A nanobody against a DUF2594 protein

The surface this nanobody covers is a helical face of a DUF2594 domain-containing protein from Enterobacterales, where hydrophobic side chains lie among charged ones. The structures and binding effects described here are all computed rather than measured, and may be mistaken.

Target sequence: MNHVEFPTEKKPESLAREVTCLKMMITCILQSMSQVDAGKAILNMERYLSSLENTADSEVFISTLKQIKAGYLQ

Starting nanobody: QVQLQESGGGLVQAGGSLRLSCATSTHISSIYAMAWFRQAPGKEREFVAVLTPFFGVTDYANSVKNRFTISRDNAKNTVYLQMNSLKPEDTAVYYCAALTDPTASVTDERKYNWGQGTQVTVSS

Numbering runs sequentially along each chain, without an antibody scheme. In the nanobody's CDR2, Thr52, Phe54, Phe55 and Val57 cover a largely nonpolar area that includes target Val36, Gly39, Ile42, Leu43, Tyr72 and Leu73, while Asp59 forms a salt bridge with target Arg47. CDR1 places Tyr32 against target Lys69, and the CDR3 backbone hydrogen-bonds to target Lys69 and Glu46. Each variant is built on and compared with the best design so far, called the template.

F54T with G56L is predicted to be unfavorable for binding. In the template, binder Phe54 rests on target Leu73 and bonds through its backbone to target Gln35, while Gly56 just grazes target Val36. The variant cannot be placed reliably on the target, and either the lost ring or the bulk replacing glycine could be responsible.

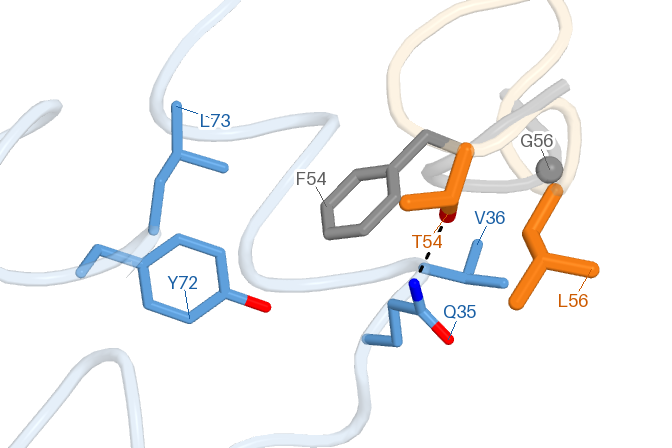
F54T and G56L beside target Gln35, Val36, Tyr72 and Leu73, with old side chains in gray, new ones in orange and target residues in blue. Each close-up shows one of several predicted models, with close polar atoms joined by dashes; a bond that most other predictions lack is treated as absent in the text.

Checked in silico, Y32E looks like a downgrade. Binder Tyr32 both lies against target Lys69 and hydrogen-bonds to it. Glutamate could in principle pair with that lysine, yet no convincing complex emerges, which suggests that an opposite charge is a poor substitute for the ring's reach and packing.

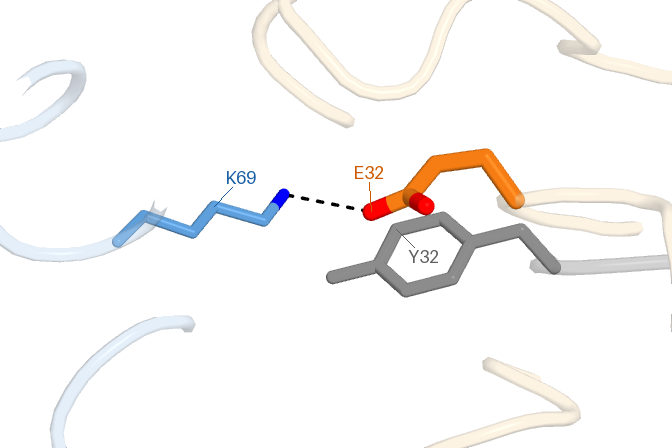
Y32E next to target Lys69.

Predicted binding by the D59E, S105I variant resembles that of the template, so neither swap is kept. Binder Glu59 retains the charge of Asp59 but loses its salt bridge to target Arg47. In CDR3, Ile105 touches target Glu46 as serine did and also reaches target Ile62, while binder Tyr32 picks up a hydrogen bond to the same Glu46. Gains and losses may simply cancel.

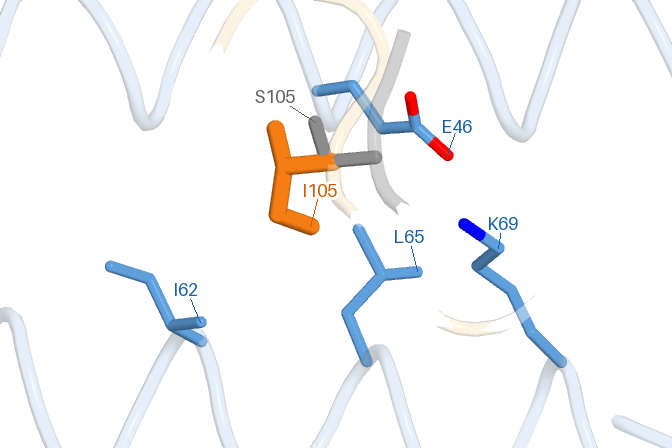
S105I among target Glu46, Ile62, Leu65 and Lys69.

If T52G, F54Y and F55M are engineered into this binder, the target is expected to find it a looser partner. These swaps alter much of CDR2's packing at once: Thr52 on target Leu43, Phe54 on target Leu73, and Phe55 among target Gly39, Ile42, Leu43 and Tyr72. The resulting complex is too uncertain to interpret, and no one swap can be singled out.

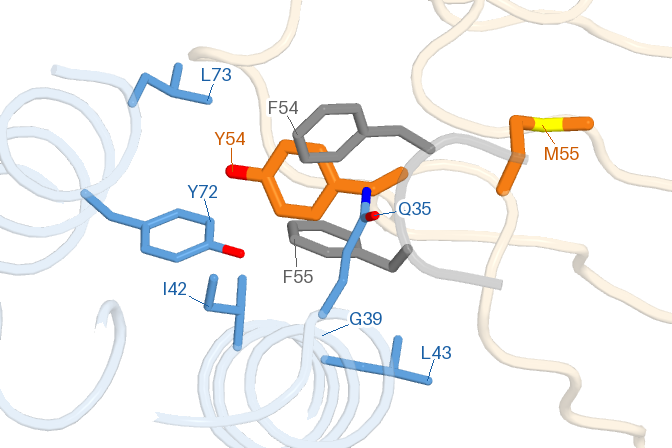
F54Y and F55M with target Gln35, Gly39, Ile42, Leu43, Tyr72 and Leu73.

The combination F54V, S105G and T107M is computed to be neutral for binding, and the template stands. Binder Val54 keeps the backbone bond to target Gln35 but lets go of target Leu73, which binder Phe55 takes up. Gly105 largely withdraws from target Glu46, and Met107 lies on target Arg47 and Ser50 as threonine did. The ring at binder position 54 thus seems dispensable in some settings.

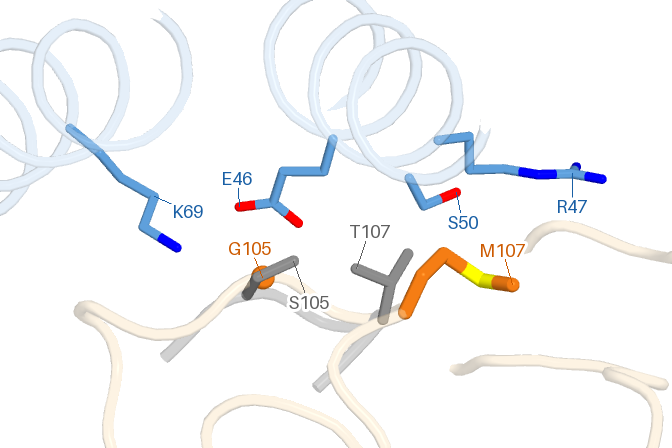
T107M and S105G near target Glu46, Arg47, Ser50 and Lys69.

Modelled together, F55Q and V57M look like a step down. Binder Phe55 and Val57 both cover target Gly39, whose lack of a side chain lets them approach the helix closely, and the valine also meets target Val36 and Lys40. The variant finds no dependable orientation. A polar amide probably suits this patch poorly, though the longer methionine may also contribute.

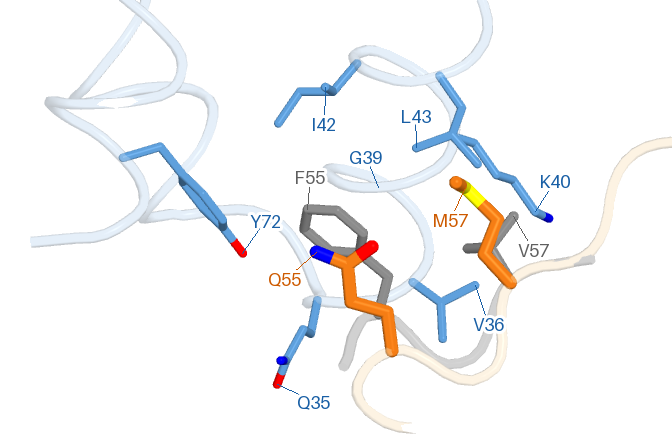
F55Q and V57M laid onto the template's pose, near target Val36, Gly39, Lys40, Ile42, Leu43 and Tyr72.

Computed binding by the G56T variant trails that of the template. Binder Gly56 only brushes target Val36, so lost contact hardly explains why the binding mode becomes uncertain. A β-branched residue may crowd this part of CDR2 or disfavor its backbone conformation.

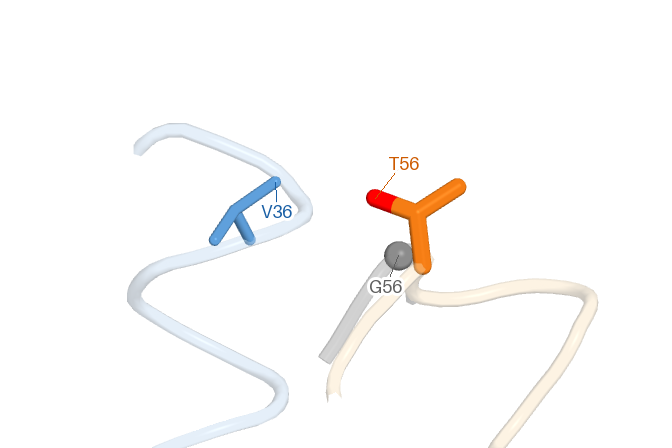
G56T beside target Val36.

With F54S built in, the nanobody is predicted to be a looser partner. Serine removes the ring that leans on target Leu73, and the complex is no longer well defined. Since valine was tolerated alongside other swaps, the difficulty may be that serine offers almost no nonpolar bulk at this point in the loop.

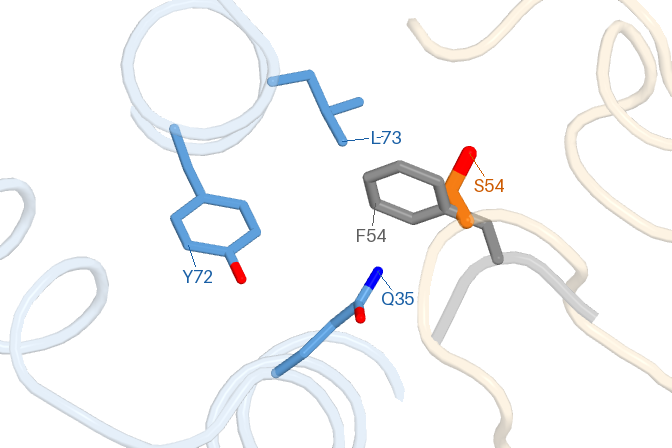
F54S with target Gln35, Tyr72 and Leu73.

T52D is unfavorable for predicted binding. Binder Thr52 sits against target Leu43, a reasonable neighbor for its methyl group. There is no trustworthy geometry for the aspartate variant, but bringing a carboxylate up to a leucine would probably cost hydration and return little.

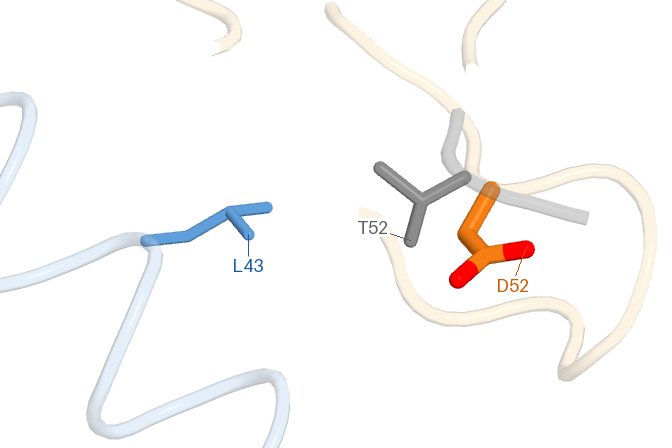
T52D superimposed on the template's pose, beside target Leu43.

In silico, Y32R, G56F and D59G together amount to a downgrade, without a credible docked arrangement. Arginine replaces the tyrosine that engages target Lys69, potentially setting like charges side by side, and Gly59 cannot form the salt bridge to target Arg47. Phenylalanine also adds bulk where binder Gly56 skims target Val36. Any of these could do the damage.

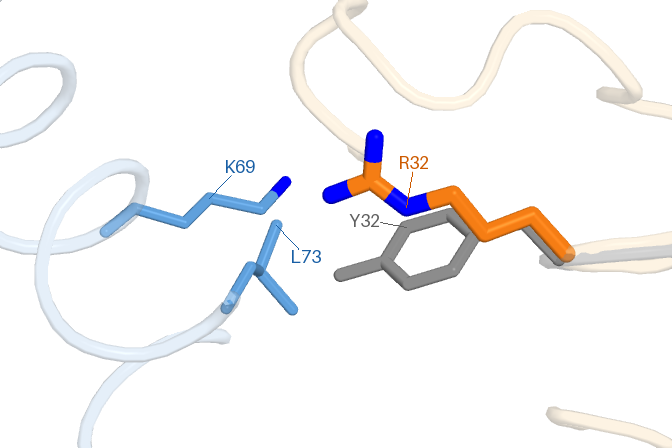
Y32R overlaid on the template's pose, with target Lys69 and Leu73.

Modelled binding by the P102F, S105L variant surpasses that of the template. Binder Phe102 preserves proline's backbone bond to target Lys69 and adds packing against target Leu73, while Leu105 stays on target Glu46 as serine did. Elsewhere, binder Tyr32 gains a hydrogen bond to that glutamate, and binder Val57 and Val106 replace Phe55 against target Leu43. The new ring on a leucine is an appealing explanation, but the swaps are not tested separately. Both go into the new template.

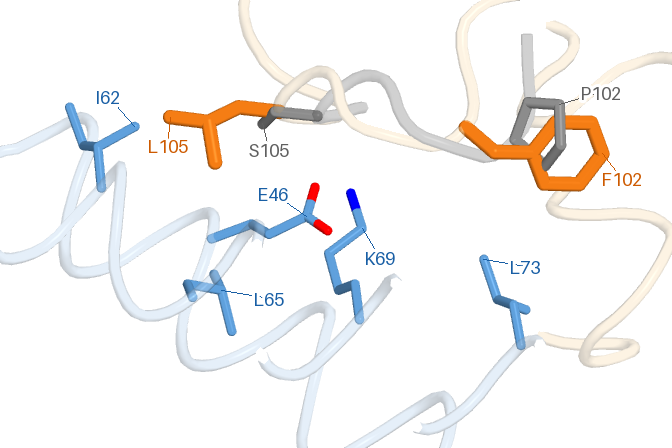
S105L and P102F with target Glu46, Ile62, Leu65, Lys69 and Leu73.

Put Y32R and V106A into this template, and the target is predicted to find it a far looser partner. Binder Tyr32 now hydrogen-bonds to both Glu46 and Lys69 of the target, and Val106 covers target Leu43 while its backbone bonds to Glu46. The variant has no reliable placement. Arginine may be ill suited to sitting by the lysine, and alanine offers the leucine less surface, but their shares are unknown.

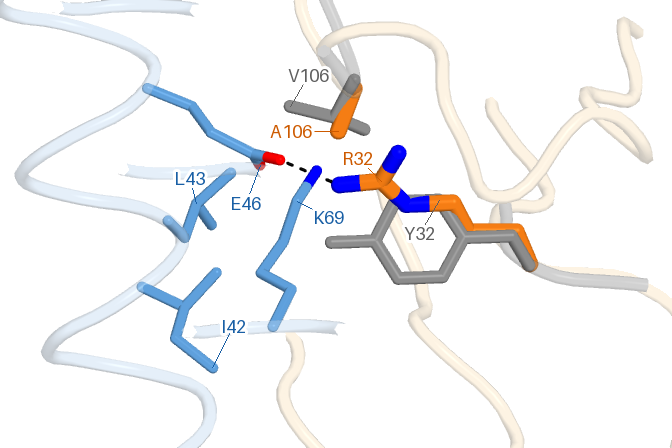
Y32R and V106A near target Ile42, Leu43, Glu46 and Lys69.

F54K with V106I is computed to be unfavorable for binding. Binder Lys54 still reaches target Leu73, but loses phenylalanine's contacts with target Gln35 and Tyr72, including the backbone bond to the glutamine. Ile106 keeps valine's interactions and adds packing on target Glu46. Binder Tyr32 and Val57 also stop packing against target Lys69 and Lys40, respectively, so the cost may be spread across the interface.

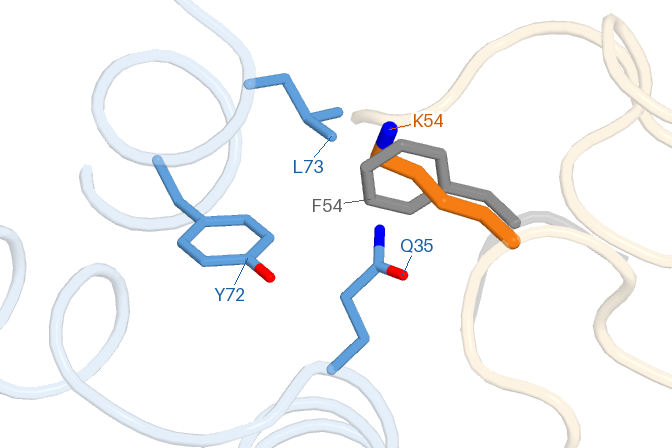
F54K beside target Gln35, Tyr72 and Leu73.

Checked computationally, F54R looks like a wash and is not adopted. Binder Arg54 retains the backbone bond to target Gln35 and lies along target Leu73, also hydrogen-bonding to that leucine's backbone. This polar link may offset the packing that phenylalanine had with target Gln35 and Tyr72, as may new contacts from binder Phe55 to target Leu43 and Leu73.

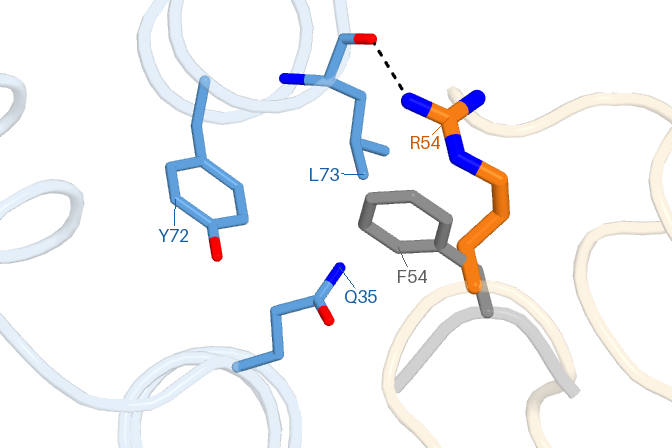
F54R beside target Gln35, Tyr72 and Leu73.

Predicted binding by the L105F variant exceeds that of the template. Where leucine meets only target Glu46, binder Phe105 also reaches target Leu49, Ile62, Leu65 and Lys66. The ring appears large enough to fill a mostly hydrophobic patch that the smaller residues tried here reach partly or not at all. This swap comes alone, so the gain is its own, and it joins the template.

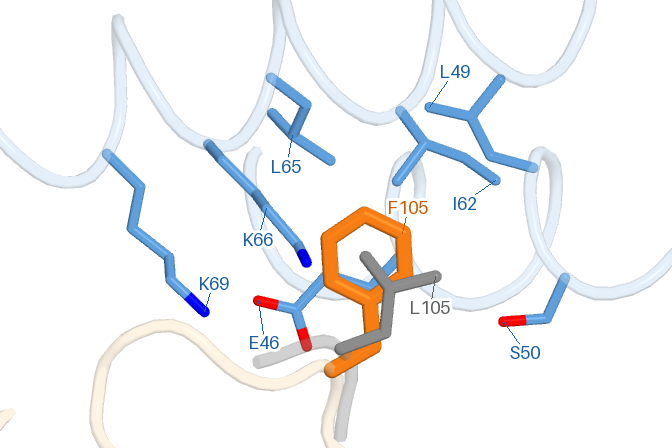
L105F among target Glu46, Leu49, Ile62, Leu65 and Lys66.

If T100V and F105T are introduced, the binder is expected to become a much looser partner. Binder position 100 makes no lasting contact with the target as either residue. Thr105 retains only target Glu46, abandoning the hydrophobic patch, and binder Val106 and Thr107 lose their packing on target Leu43 and hydrogen bond to target Ser50, respectively. Removing the ring is the likely main cause, although Val100 could affect the loop's shape.

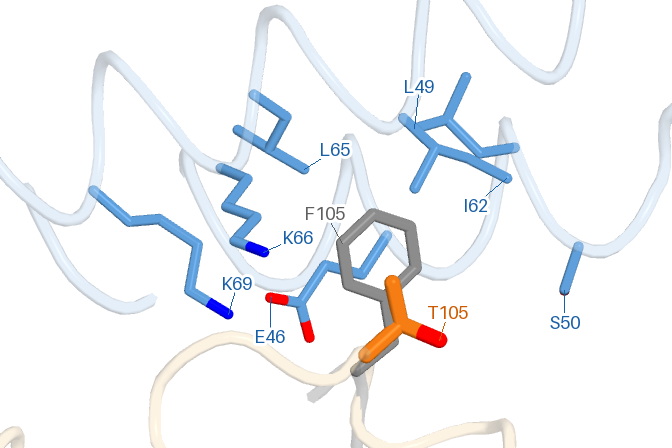
F105T among target Glu46, Leu49, Ile62, Leu65 and Lys66.

Together, F54K, T103F and A104D are predicted to be favorable for binding, and all three are carried forward. Binder Thr103 scarcely reaches target Lys66 and Lys69, whereas Phe103 lies across target Lys69, Ala70 and Leu73, and binder Phe102 gains packing on target Ile42 and Lys69. Asp104 keeps alanine's backbone bond to that lysine, with no salt bridge evident. Lys54 holds only the backbone bond to target Gln35, while binder Tyr32 releases target Lys69 and Thr52 releases target Leu43. The broader aromatic cover from CDR3 plausibly outweighs these losses, though no swap is isolated.

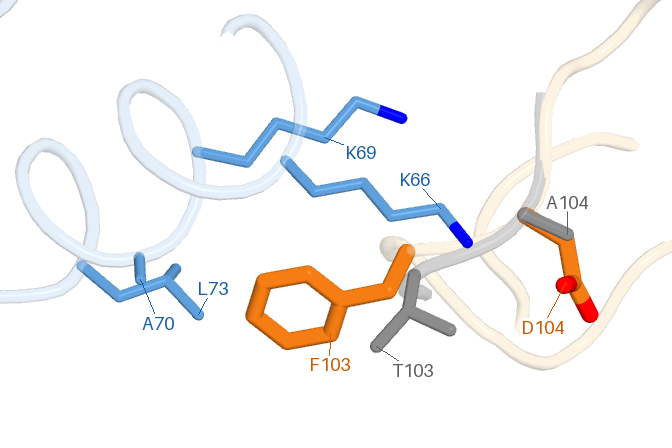
T103F and A104D with target Lys66, Lys69, Ala70 and Leu73.

Once modelled, Y32R, F55G and F102I look like a severe downgrade, leaving no well-defined complex. Each removes a binder ring from the interface: Tyr32 from target Glu46, Phe55 from target Gly39, Ile42 and Tyr72, and Phe102 from target Ile42, Lys69 and Leu73. Weakening all three loops together is probably more than the interface can absorb.

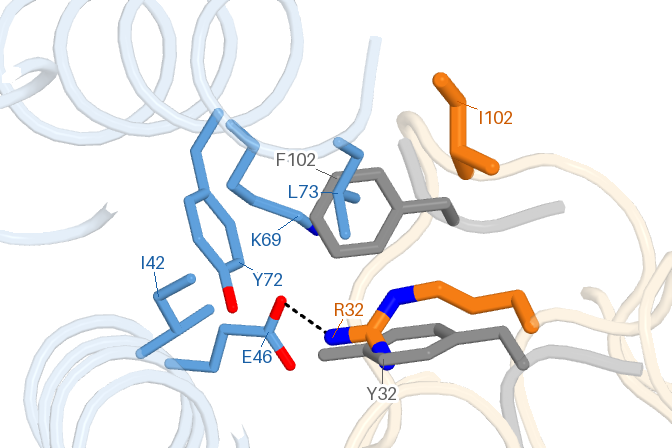
F102I and Y32R near target Ile42, Glu46, Lys69, Tyr72 and Leu73.

Computed binding by the G56S, F103N variant is close to that of the template, which is retained. Binder Ser56 grazes target Val36 just as glycine does. Asn103 gives up the ring's packing on target Lys69, Ala70 and Leu73, while binder Phe102 leaves target Ile42 and Phe105 regains target Lys66. The contacts do not explain why this costs so little, and the result cautions against crediting the earlier gain to Phe103 alone.

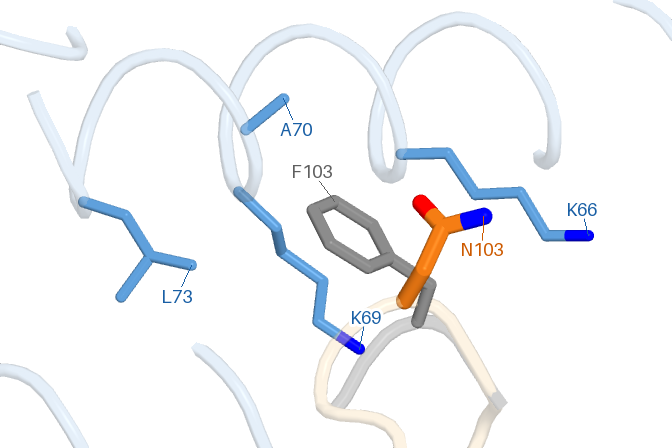
F103N with target Lys66, Lys69, Ala70 and Leu73.

The best design overall carries F54K, P102F, T103F, A104D and S105F, the last reached by way of leucine. It is predicted to bind far better than the starting nanobody, with a confidently modelled interface.

Final sequence: QVQLQESGGGLVQAGGSLRLSCATSTHISSIYAMAWFRQAPGKEREFVAVLTPKFGVTDYANSVKNRFTISRDNAKNTVYLQMNSLKPEDTAVYYCAALTDFFDFVTDERKYNWGQGTQVTVSS

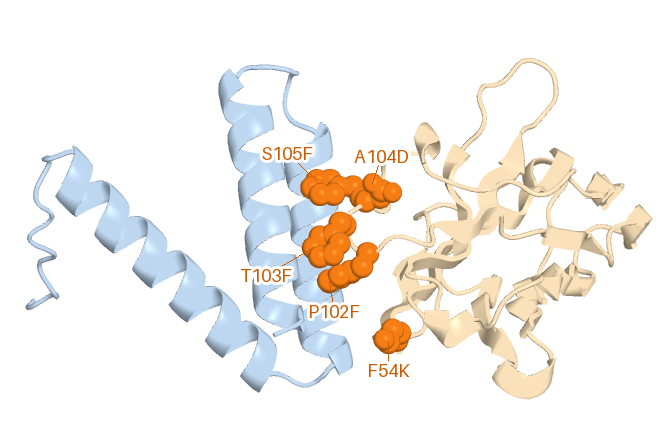
The whole final complex, with the target in pale blue, the binder in pale orange and side chains that differ from the start as orange spheres.

For this target, the predictions favor a CDR3 that lays large hydrophobic side chains on the helices while the backbone at binder positions 102, 104 and 106 bonds to target Lys69 and Glu46. The clearest preference is phenylalanine at binder position 105, reaching target Leu49, Ile62 and Leu65. Binder Phe102 near target Leu73 is supported only in combination with other swaps, and the ring at 103 appears more negotiable.

Elsewhere on the binder, they favor keeping Phe55 and Val57 over target Gly39, Val106 on target Leu43, Tyr32 by target Glu46 and Asp59 paired with target Arg47, though most of that evidence comes from combined swaps. Binder position 54 accepts phenylalanine or arginine, and valine or lysine in some settings, each with the backbone bond to target Gln35 intact. The changes to avoid in the binder are serine at 54, a charged residue at 32, aspartate at 52, branched or bulky side chains at 56, and giving up the rings at 55 and 105.